Designing a helical minibinder against a BrnT family toxin

How can a small protein grip a surface crowded with long, flexible, positively charged side chains? This site on a BrnT family toxin from an unclassified Martelella is rich in arginine and lysine, with a few acidic, aromatic and aliphatic residues among them. Water already suits the charged groups, so a binder must repay the cost of displacing it. All structures here, and every judgment that binding rises, falls or holds, are computed rather than measured.

The target's sequence: MKFEWDRAKSQRNQEKHGISFEDACRIFEGPVLTKRDDRFDYGEARFTSIGSIENLLIIVVVHTDRNGRTRLISARRANRRERALFNDAIKRKT

The starting binder, 69 residues in three helices: SPEREALFDETDELWAEFNQLADEAYGLGVGDAKLDAAFAKMRKPKTPEEYRAQVEEMKRMVAEERAAQ

This is the structural model for those sequences.
């Protein structure tokens, strides 16, 4: 999996949410729960993925596909409901 | 386009804020029924103003619960 992002956007995401995109992309090394993001007509397919960093922090990453690369758009901590969804999904796979 | 990207960035940040406020409300004891209703209203708003309104409603919910502590 190949990643790309705007470096300034990664820095702003770290300032606001405590998560850099360099760290956020690591969720894709393990299990993820991915949904299509249909909140708007973005003009391209967008996705949300729930995954874990260092088996401790569960986060939500918004991303899109750009020319075979995964472009990171935003990252934040998962809320209680999202953590439950992720843990349930992972439990079913084990 | 840069204008569409800025709009999407704004809505993403408002959504992130809404989710963090929802967790705060839960930690203060706001019940699941109230939170479910708030999330149902947040389903696919079309404008930043609609996102902002739902964020402000969640802020009010948190403030009311804090005052009741």
């Amino acid at each position: 999996m190949k990643f790309e992002w705007d470096r300034a956007k990664s820095q702003r995401n770290q300032e606001k949410h405590g998560i850099s995109f360099e760290d956020a992309c690591r969720i894709f090394e393990g299990p993820v729960l991915t949904k299509r993001d249909d909140r708007f007509d973005y003009g391209e397919a967008r996705f949300t993925s729930i995954g874990s960093i260092e088996n401790l922090l569960i986060i939500v990453v918004v991303h899109t596909d750009r020319n075979g690369r995964t472009r990171l758009i935003s990252a934040r901590r998962a809320n209680r409901r999202e953590r439950a969804l992720f843990n349930d999904a992972i439990k079913r796979k084990t | 386009s840069p204008e569409r990207e800025a709009l999407f960035d704004e809505t993403d940040e408002l959504w992130a804020e809404f989710n963090q406020l929802a967790d705060e409300a839960y930690g203060l004891g706001v019940g699941d029924a109230k939170l479910d209703a708030a999330f149902a209203k947040m389903r696919k708003p079309k404008t930043p103003e609609e996102y902002r309104a739902q964020v402000e409603e969640m802020k009010r919910m948190v403030a009311e619960e804090r005052a009741a502590q």

Each candidate makes replacements in the incumbent, the best binder so far.

1. Binder T11 rests on target F40, while binder D23 lies against target N79, hydrogen-bonds to the R80 backbone and forms a salt bridge with R83. Is T11→I with D23→R an improvement over the starting design? No, it is predicted to be a long step backward. No reliable bound arrangement emerges. Putting arginine beside target arginines plausibly causes repulsion, although I11 may share the blame.

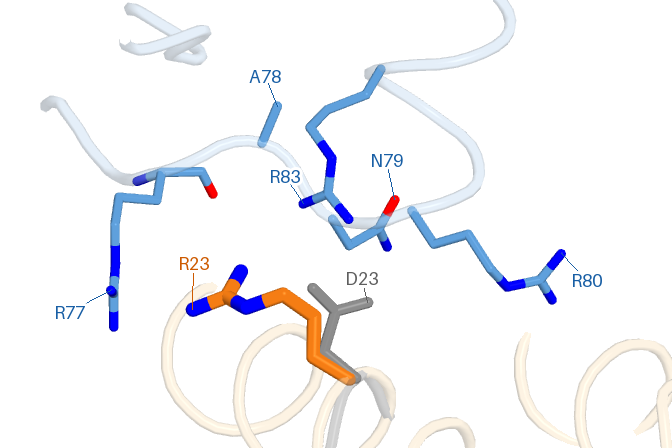
D23→R is overlaid on the earlier pose near target N79, R80 and R83, with the old side chain gray, the new one orange and target residues blue. These views use one predicted model apiece and draw its polar contacts as dashes; the text goes by what most predictions agree on, which may be fewer bonds.

2. If I introduce only D23→S, changing the partner of target R83, does binding go down? Yes, predicted binding drops steeply. The binder again has no dependable placement. Serine is small and neutral, so losing the carboxylate appears sufficient to do the damage, without any added bulk or positive charge.

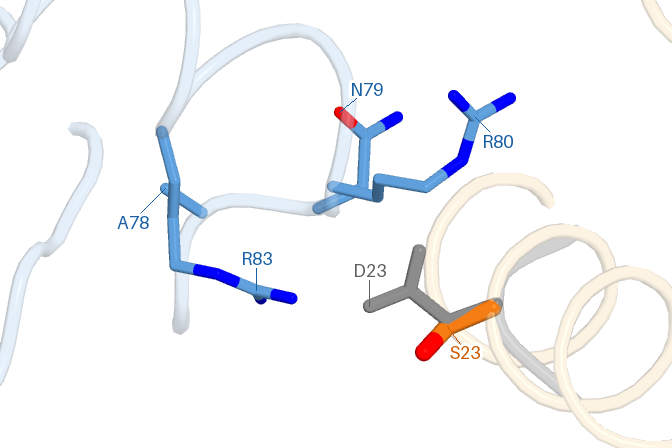
D23→S is overlaid on the earlier pose beside target N79, R80 and R83.

3. Binder N19 lies against target R76 and hydrogen-bonds to N79, while binder L35, in helix 2, grazes target R80 and R81. True or false: N19→W with L35→Y binds about as well as the incumbent? False; it is predicted to bind far worse. Its position is too uncertain to read contacts from, but the larger rings may crowd this polar patch.

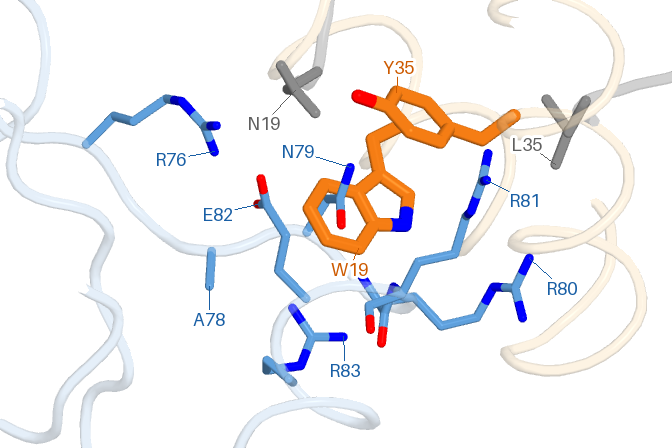
N19→W and L35→Y are overlaid on the earlier pose near target R76, N79, R80 and R81.

4. Binder A22, in helix 1, has no lasting contact with the target. Is A22→V an improvement? Yes, predicted binding improves, and this becomes the incumbent. V22 only brushes target N79, but binder W15 gains packing against target T48, V60 and R76, while binder D32 loses its salt bridge to target R80. The branched side chain may help indirectly, by adjusting how the helix sits.

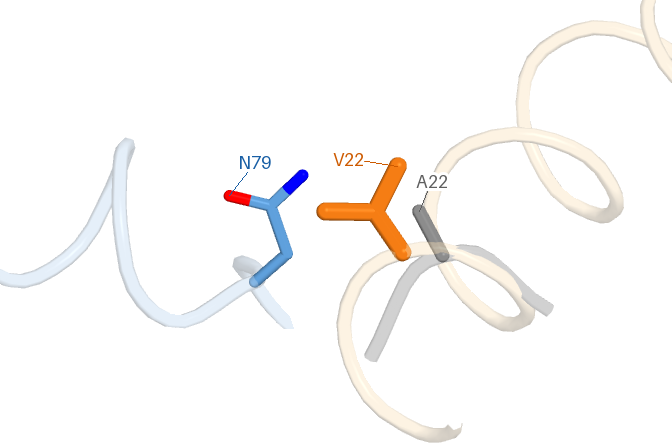
A22→V is shown beside target N79.

5. Binder T11 started out against target F40, and binder N19 against target R76 and N79. If I introduce T11→G and N19→D, does binding go down? Yes, modelled binding falls sharply. No convincing pose is found. Glycine removes a packing surface and tends to loosen helices, a possible cause, though the aspartate's effect cannot be separated from it.

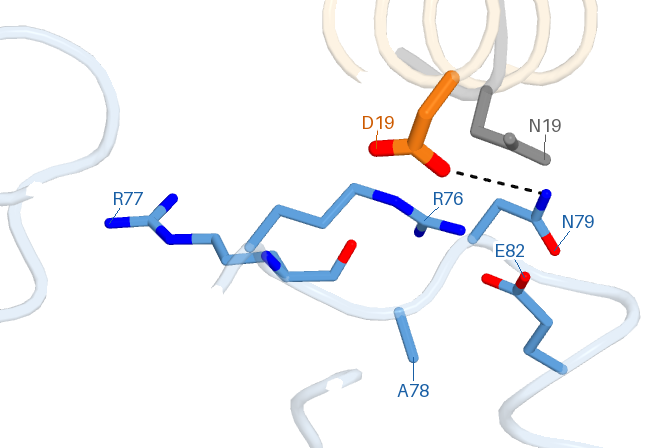
N19→D is shown with target R76, N79 and E82.

6. Binder A6 has no stable target partner, whereas T11 and N19 face target F40 and the R76 and N79 patch, respectively. True or false: A6→E, T11→M and N19→T together leave binding about equal? False; the candidate is predicted to bind better, and all three are kept. M11 packs against target F40, T19 touches and hydrogen-bonds with target R76 and N79, and E6 remains unpaired. Binder Q20 gains a hydrogen bond to the target's R77 backbone, although binder W15 and Y51 lose some packing. Methionine's flexible, nonpolar chain suits an aromatic neighbor, but the new hydrogen bonds could matter as much.

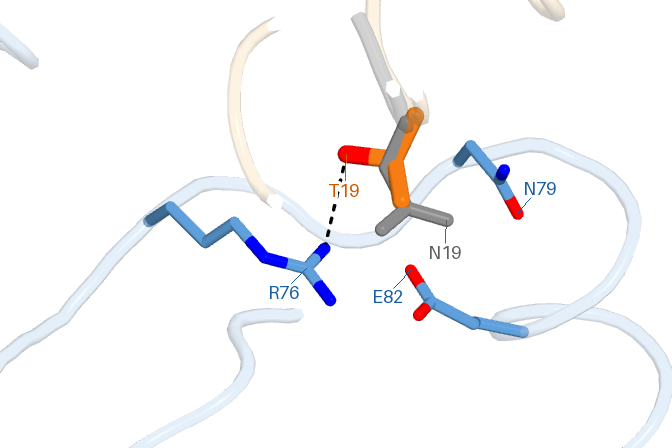
N19→T is shown with target R76, N79 and E82.

7. Binder Y51, in helix 3, now just grazes target R39. Does Y51→L improve on the incumbent? No, the prediction is a step backward. L51 makes no lasting target contact, binder W15 leaves target T48, and binder T19 loses its hydrogen bonds to target R76 and N79. In this design, the tyrosine may help position helix 1.

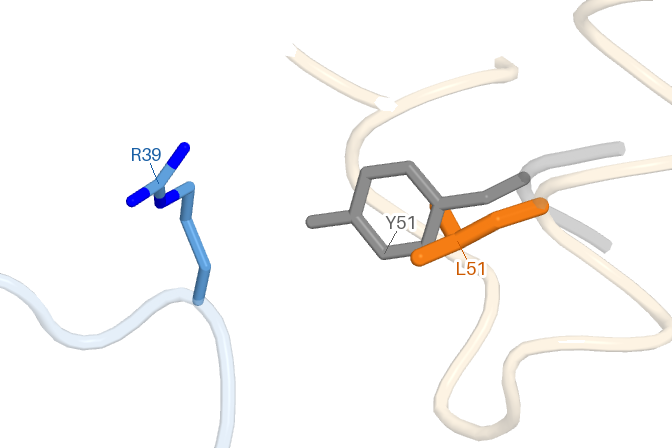
Y51→L is shown near target R39.

8. Binder R4 hydrogen-bonds to the backbone of target D41 and Y42, binder F8 sits against target F40 and Y42, and binder Y51 skims target R39. If I introduce R4→N, F8→L and Y51→Q, does binding go down? Yes, it is expected to drop a long way. The binder shifts, with L8 meeting target Y42, E44, R46 and I73, while N4 and Q51 make only glancing contact. New salt bridges from binder E5 to target R66 and R71 apparently cannot make up for the lost backbone bonds and ring-to-ring packing.

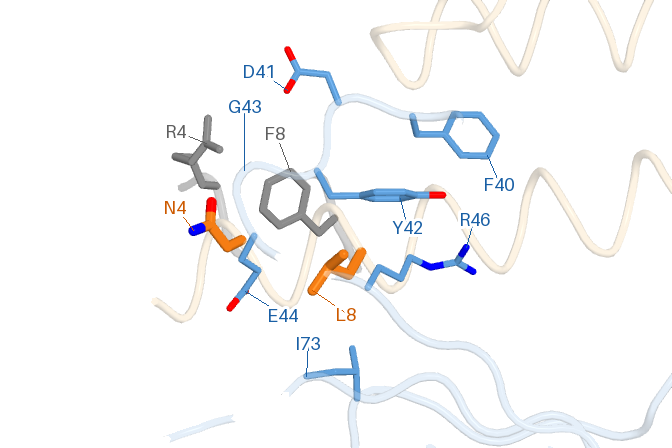
F8→L and R4→N are shown with target F40, D41, Y42, E44, R46 and I73.

9. Binder D12 pairs with target R39 and R46 but lies near the similarly charged D37. Binder W15 leans on target R39 and T48, and binder Y26 lies along target R80 and R81, hydrogen-bonding to the latter. True or false: D12→H, W15→Y and Y26→N together match the incumbent? False; computed binding is far worse. In a shifted pose, H12 contacts target R39, F40 and Y42, Y15 only brushes target R39, and N26 has no steady partner. Losing salt bridges and aromatic packing together may be the cause.

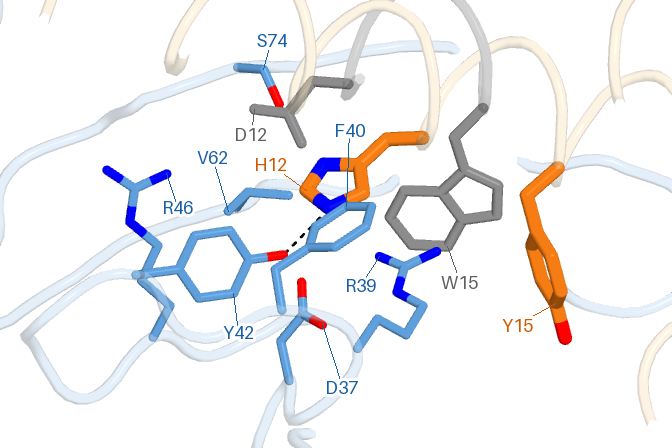
D12→H and W15→Y are shown with target D37, R39, F40, Y42 and R46.

10. Binder D12 still sits among target D37, R39 and R46, and binder W15 against target R39 and T48. Is D12→L with W15→Y an improvement? Yes, it is a predicted improvement and becomes the incumbent. L12 lightly touches target R39, Y42, R46, V62, I73 and S74, while Y15 skims target R39, R76 and E82. Binder E5 takes up a salt bridge with target R46. Leucine may suit this partly nonpolar spot and relieve repulsion from target D37, though neither replacement is tested alone.

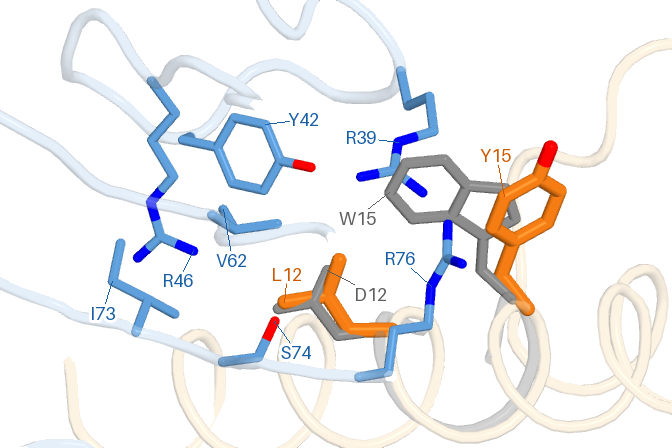
D12→L and W15→Y are shown with target R39, Y42, R46, V62, I73 and R76.

11. Binder L12 makes those light contacts, binder Y26 lies on target R80 and R81, and binder Y51 grazes target R39. If I introduce L12→D, Y26→F and Y51→L, does binding go down? No, predicted binding goes up, and all three carry forward. The binder moves, and the restored D12 now pairs with target R39 and R76. Binder E6 and D9 gain salt bridges to target R12 and R46, respectively, while F26 and L51 have no steady target contact. Better charge pairing in the new pose may explain why the combination succeeds although Y51→L alone hurt an earlier design.

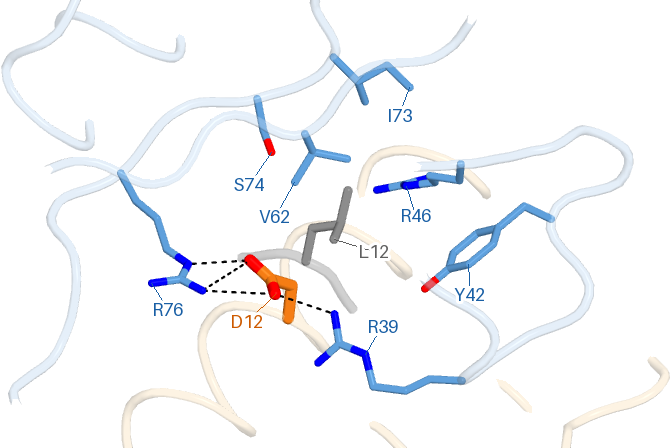
L12→D is shown with target R39, Y42, R46 and R76.

12. Neither binder P2, at the start of helix 1, nor binder V30, in helix 2, regularly touches the target. True or false: P2→K with V30→A binds about as well as the incumbent? True, they are predicted to be about equal, and the incumbent stays. K2 comes near the like charge of target R12 with no evident net cost, and A30 remains without a partner.

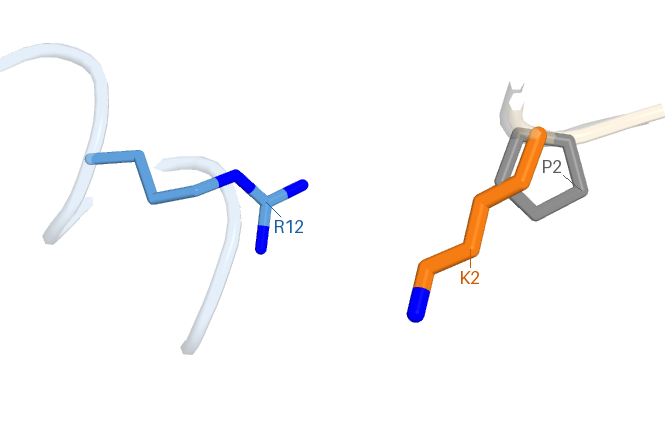
P2→K is shown near target R12.

13. Binder E6 pairs with target R12, binder F8 rests on target F40 and Y42, and binder D23 has a backbone hydrogen bond with target R80 and a salt bridge with R81. Do E6→K, F8→I and D23→N improve on the incumbent? No, they are a large predicted setback. The pose changes: K6 is unpaired, I8 retains target Y42 but not F40, and N23 hydrogen-bonds to target N79. Removing acids and adding a base opposite a positive surface is a likely cause, consistent with D23→S, and the lost ring may contribute.

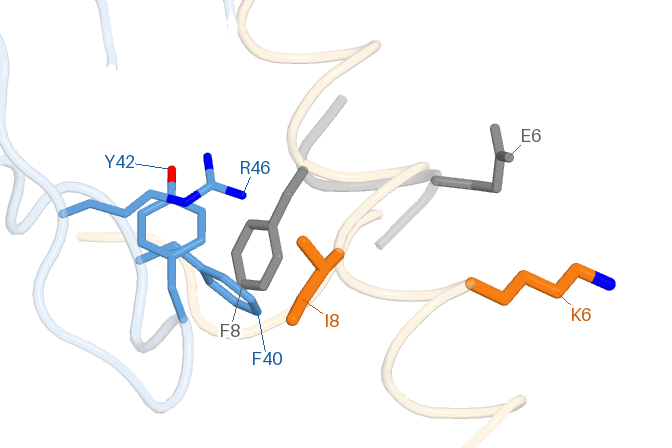
F8→I and E6→K are shown with target F40, Y42 and R46, with the old binder overlaid on the new pose.

14. Binder V30 still has no regular target partner. If I introduce V30→A alone, does binding go down? Yes, computed binding drops. A30 makes no contact either, but binder E5 trades target K9 and I73 for R46, binder E6 loses target R12, and binder T19 and Q20 gain hydrogen bonds to target R81. The effect seems indirect. P2→K may have offset it earlier, though the contacts do not show how.

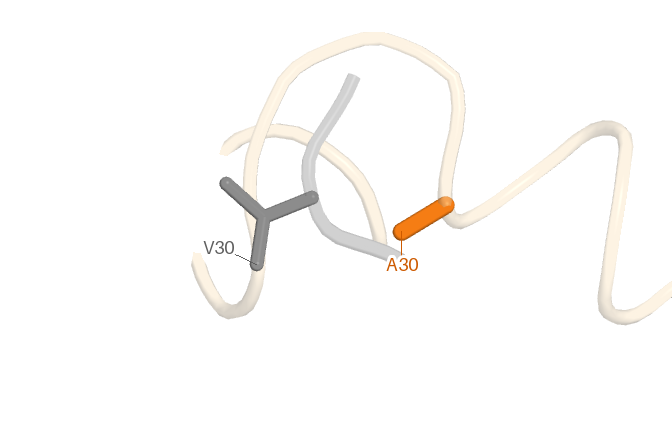
V30→A is shown with the old binder overlaid on the new pose and no target residue close enough to draw.

15. Binder A53, in helix 3, makes no sustained contact with the target. True or false: A53→E leaves binding about the same? False; predicted binding is far worse. E53 finds no target partner, yet the binder shifts, breaking the salt bridges from its E6 and D9 to target R12 and R46 and bringing its D12 near target D37. Local contacts do not explain the move; perhaps the larger, charged side chain disturbs the helical bundle.

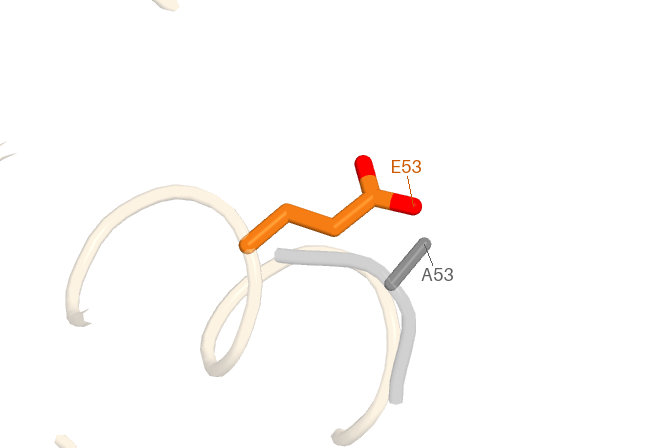
A53→E is shown with the old binder overlaid on the new pose and no target residue within drawing range.

16. Binder E5 pairs with target K9 and touches I73, binder E13 pairs with target K16 and hydrogen-bonds to H17, and the binder's loop residue K44 bonds to the backbone of target D38. Are E5→Q, E13→D and K44→R together an improvement? No, modelled binding is much poorer. In the altered pose, D13 keeps target K16 but loses H17, Q5 and R44 make only faint contacts, and salt bridges to target R12 and R76 disappear. Even these conservative replacements may sacrifice needed charge and reach.

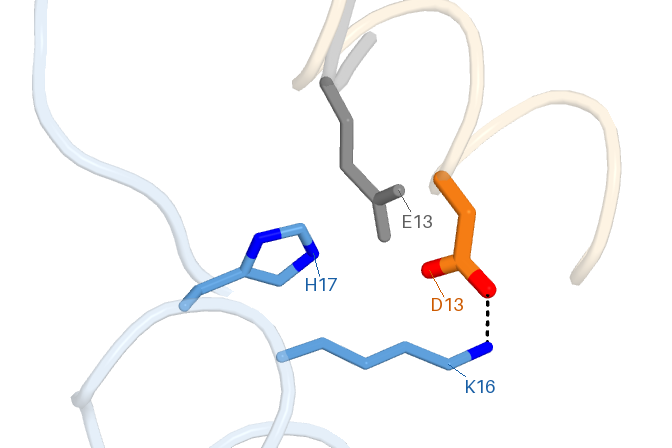
E13→D is shown with target K16 and H17, with the old binder overlaid on the new pose.

The best design overall is candidate 11, which is predicted to bind far better than the start and has a confidently modelled interface. It carries A6→E, T11→M, W15→Y, N19→T, A22→V, Y26→F and Y51→L.

Its sequence: SPEREELFDEMDELYAEFTQLVDEAFGLGVGDAKLDAAFAKMRKPKTPEELRAQVEEMKRMVAEERAAQ

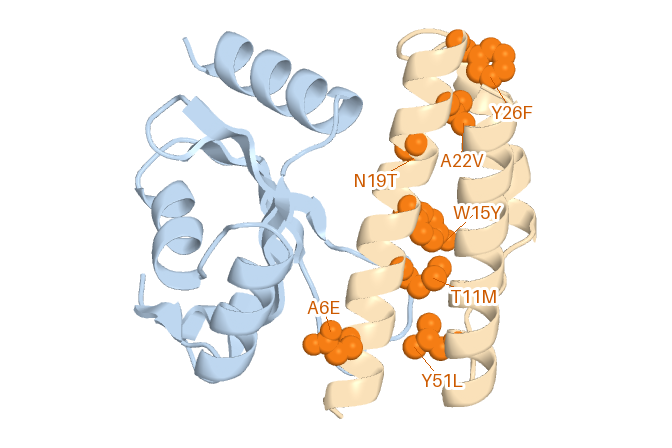
The final complex shows the target in pale blue and the binder in pale orange, with side chains that differ from the start as orange spheres.

What does this target want from a binder? The predictions favor an acidic face on helix 1, spaced to meet the target's basic groups: binder E5 with target K9, E6 with R12, D9 with K9 and R46, D12 with R39 and R76, and E13 with K16. Binder D23 joins D32 of helix 2 at target R81. The case for an acid is clearest at position 23, where every candidate lacking it fares far worse. Position 12 depends on context, accepting leucine in one pose and aspartate in another.

The predictions also favor nonpolar cover for target F40 and Y42, supplied by binder F8 with help from M11 and P45, and a long hydrogen-bond donor, binder R4, reaching the neighboring target backbone. Farther along the binder, they favor an aromatic ring at 15 against target R39, a compact threonine at 19 and valine at 22. Of these, only the valine is tested alone.

They disfavor combinations that neutralize or shorten the paired acids, put glycine at 11, or add large rings at 19 and 35. Negative charge is no benefit in itself, as A53→E shows, and even positions that do not touch the target can lower predicted binding when changed.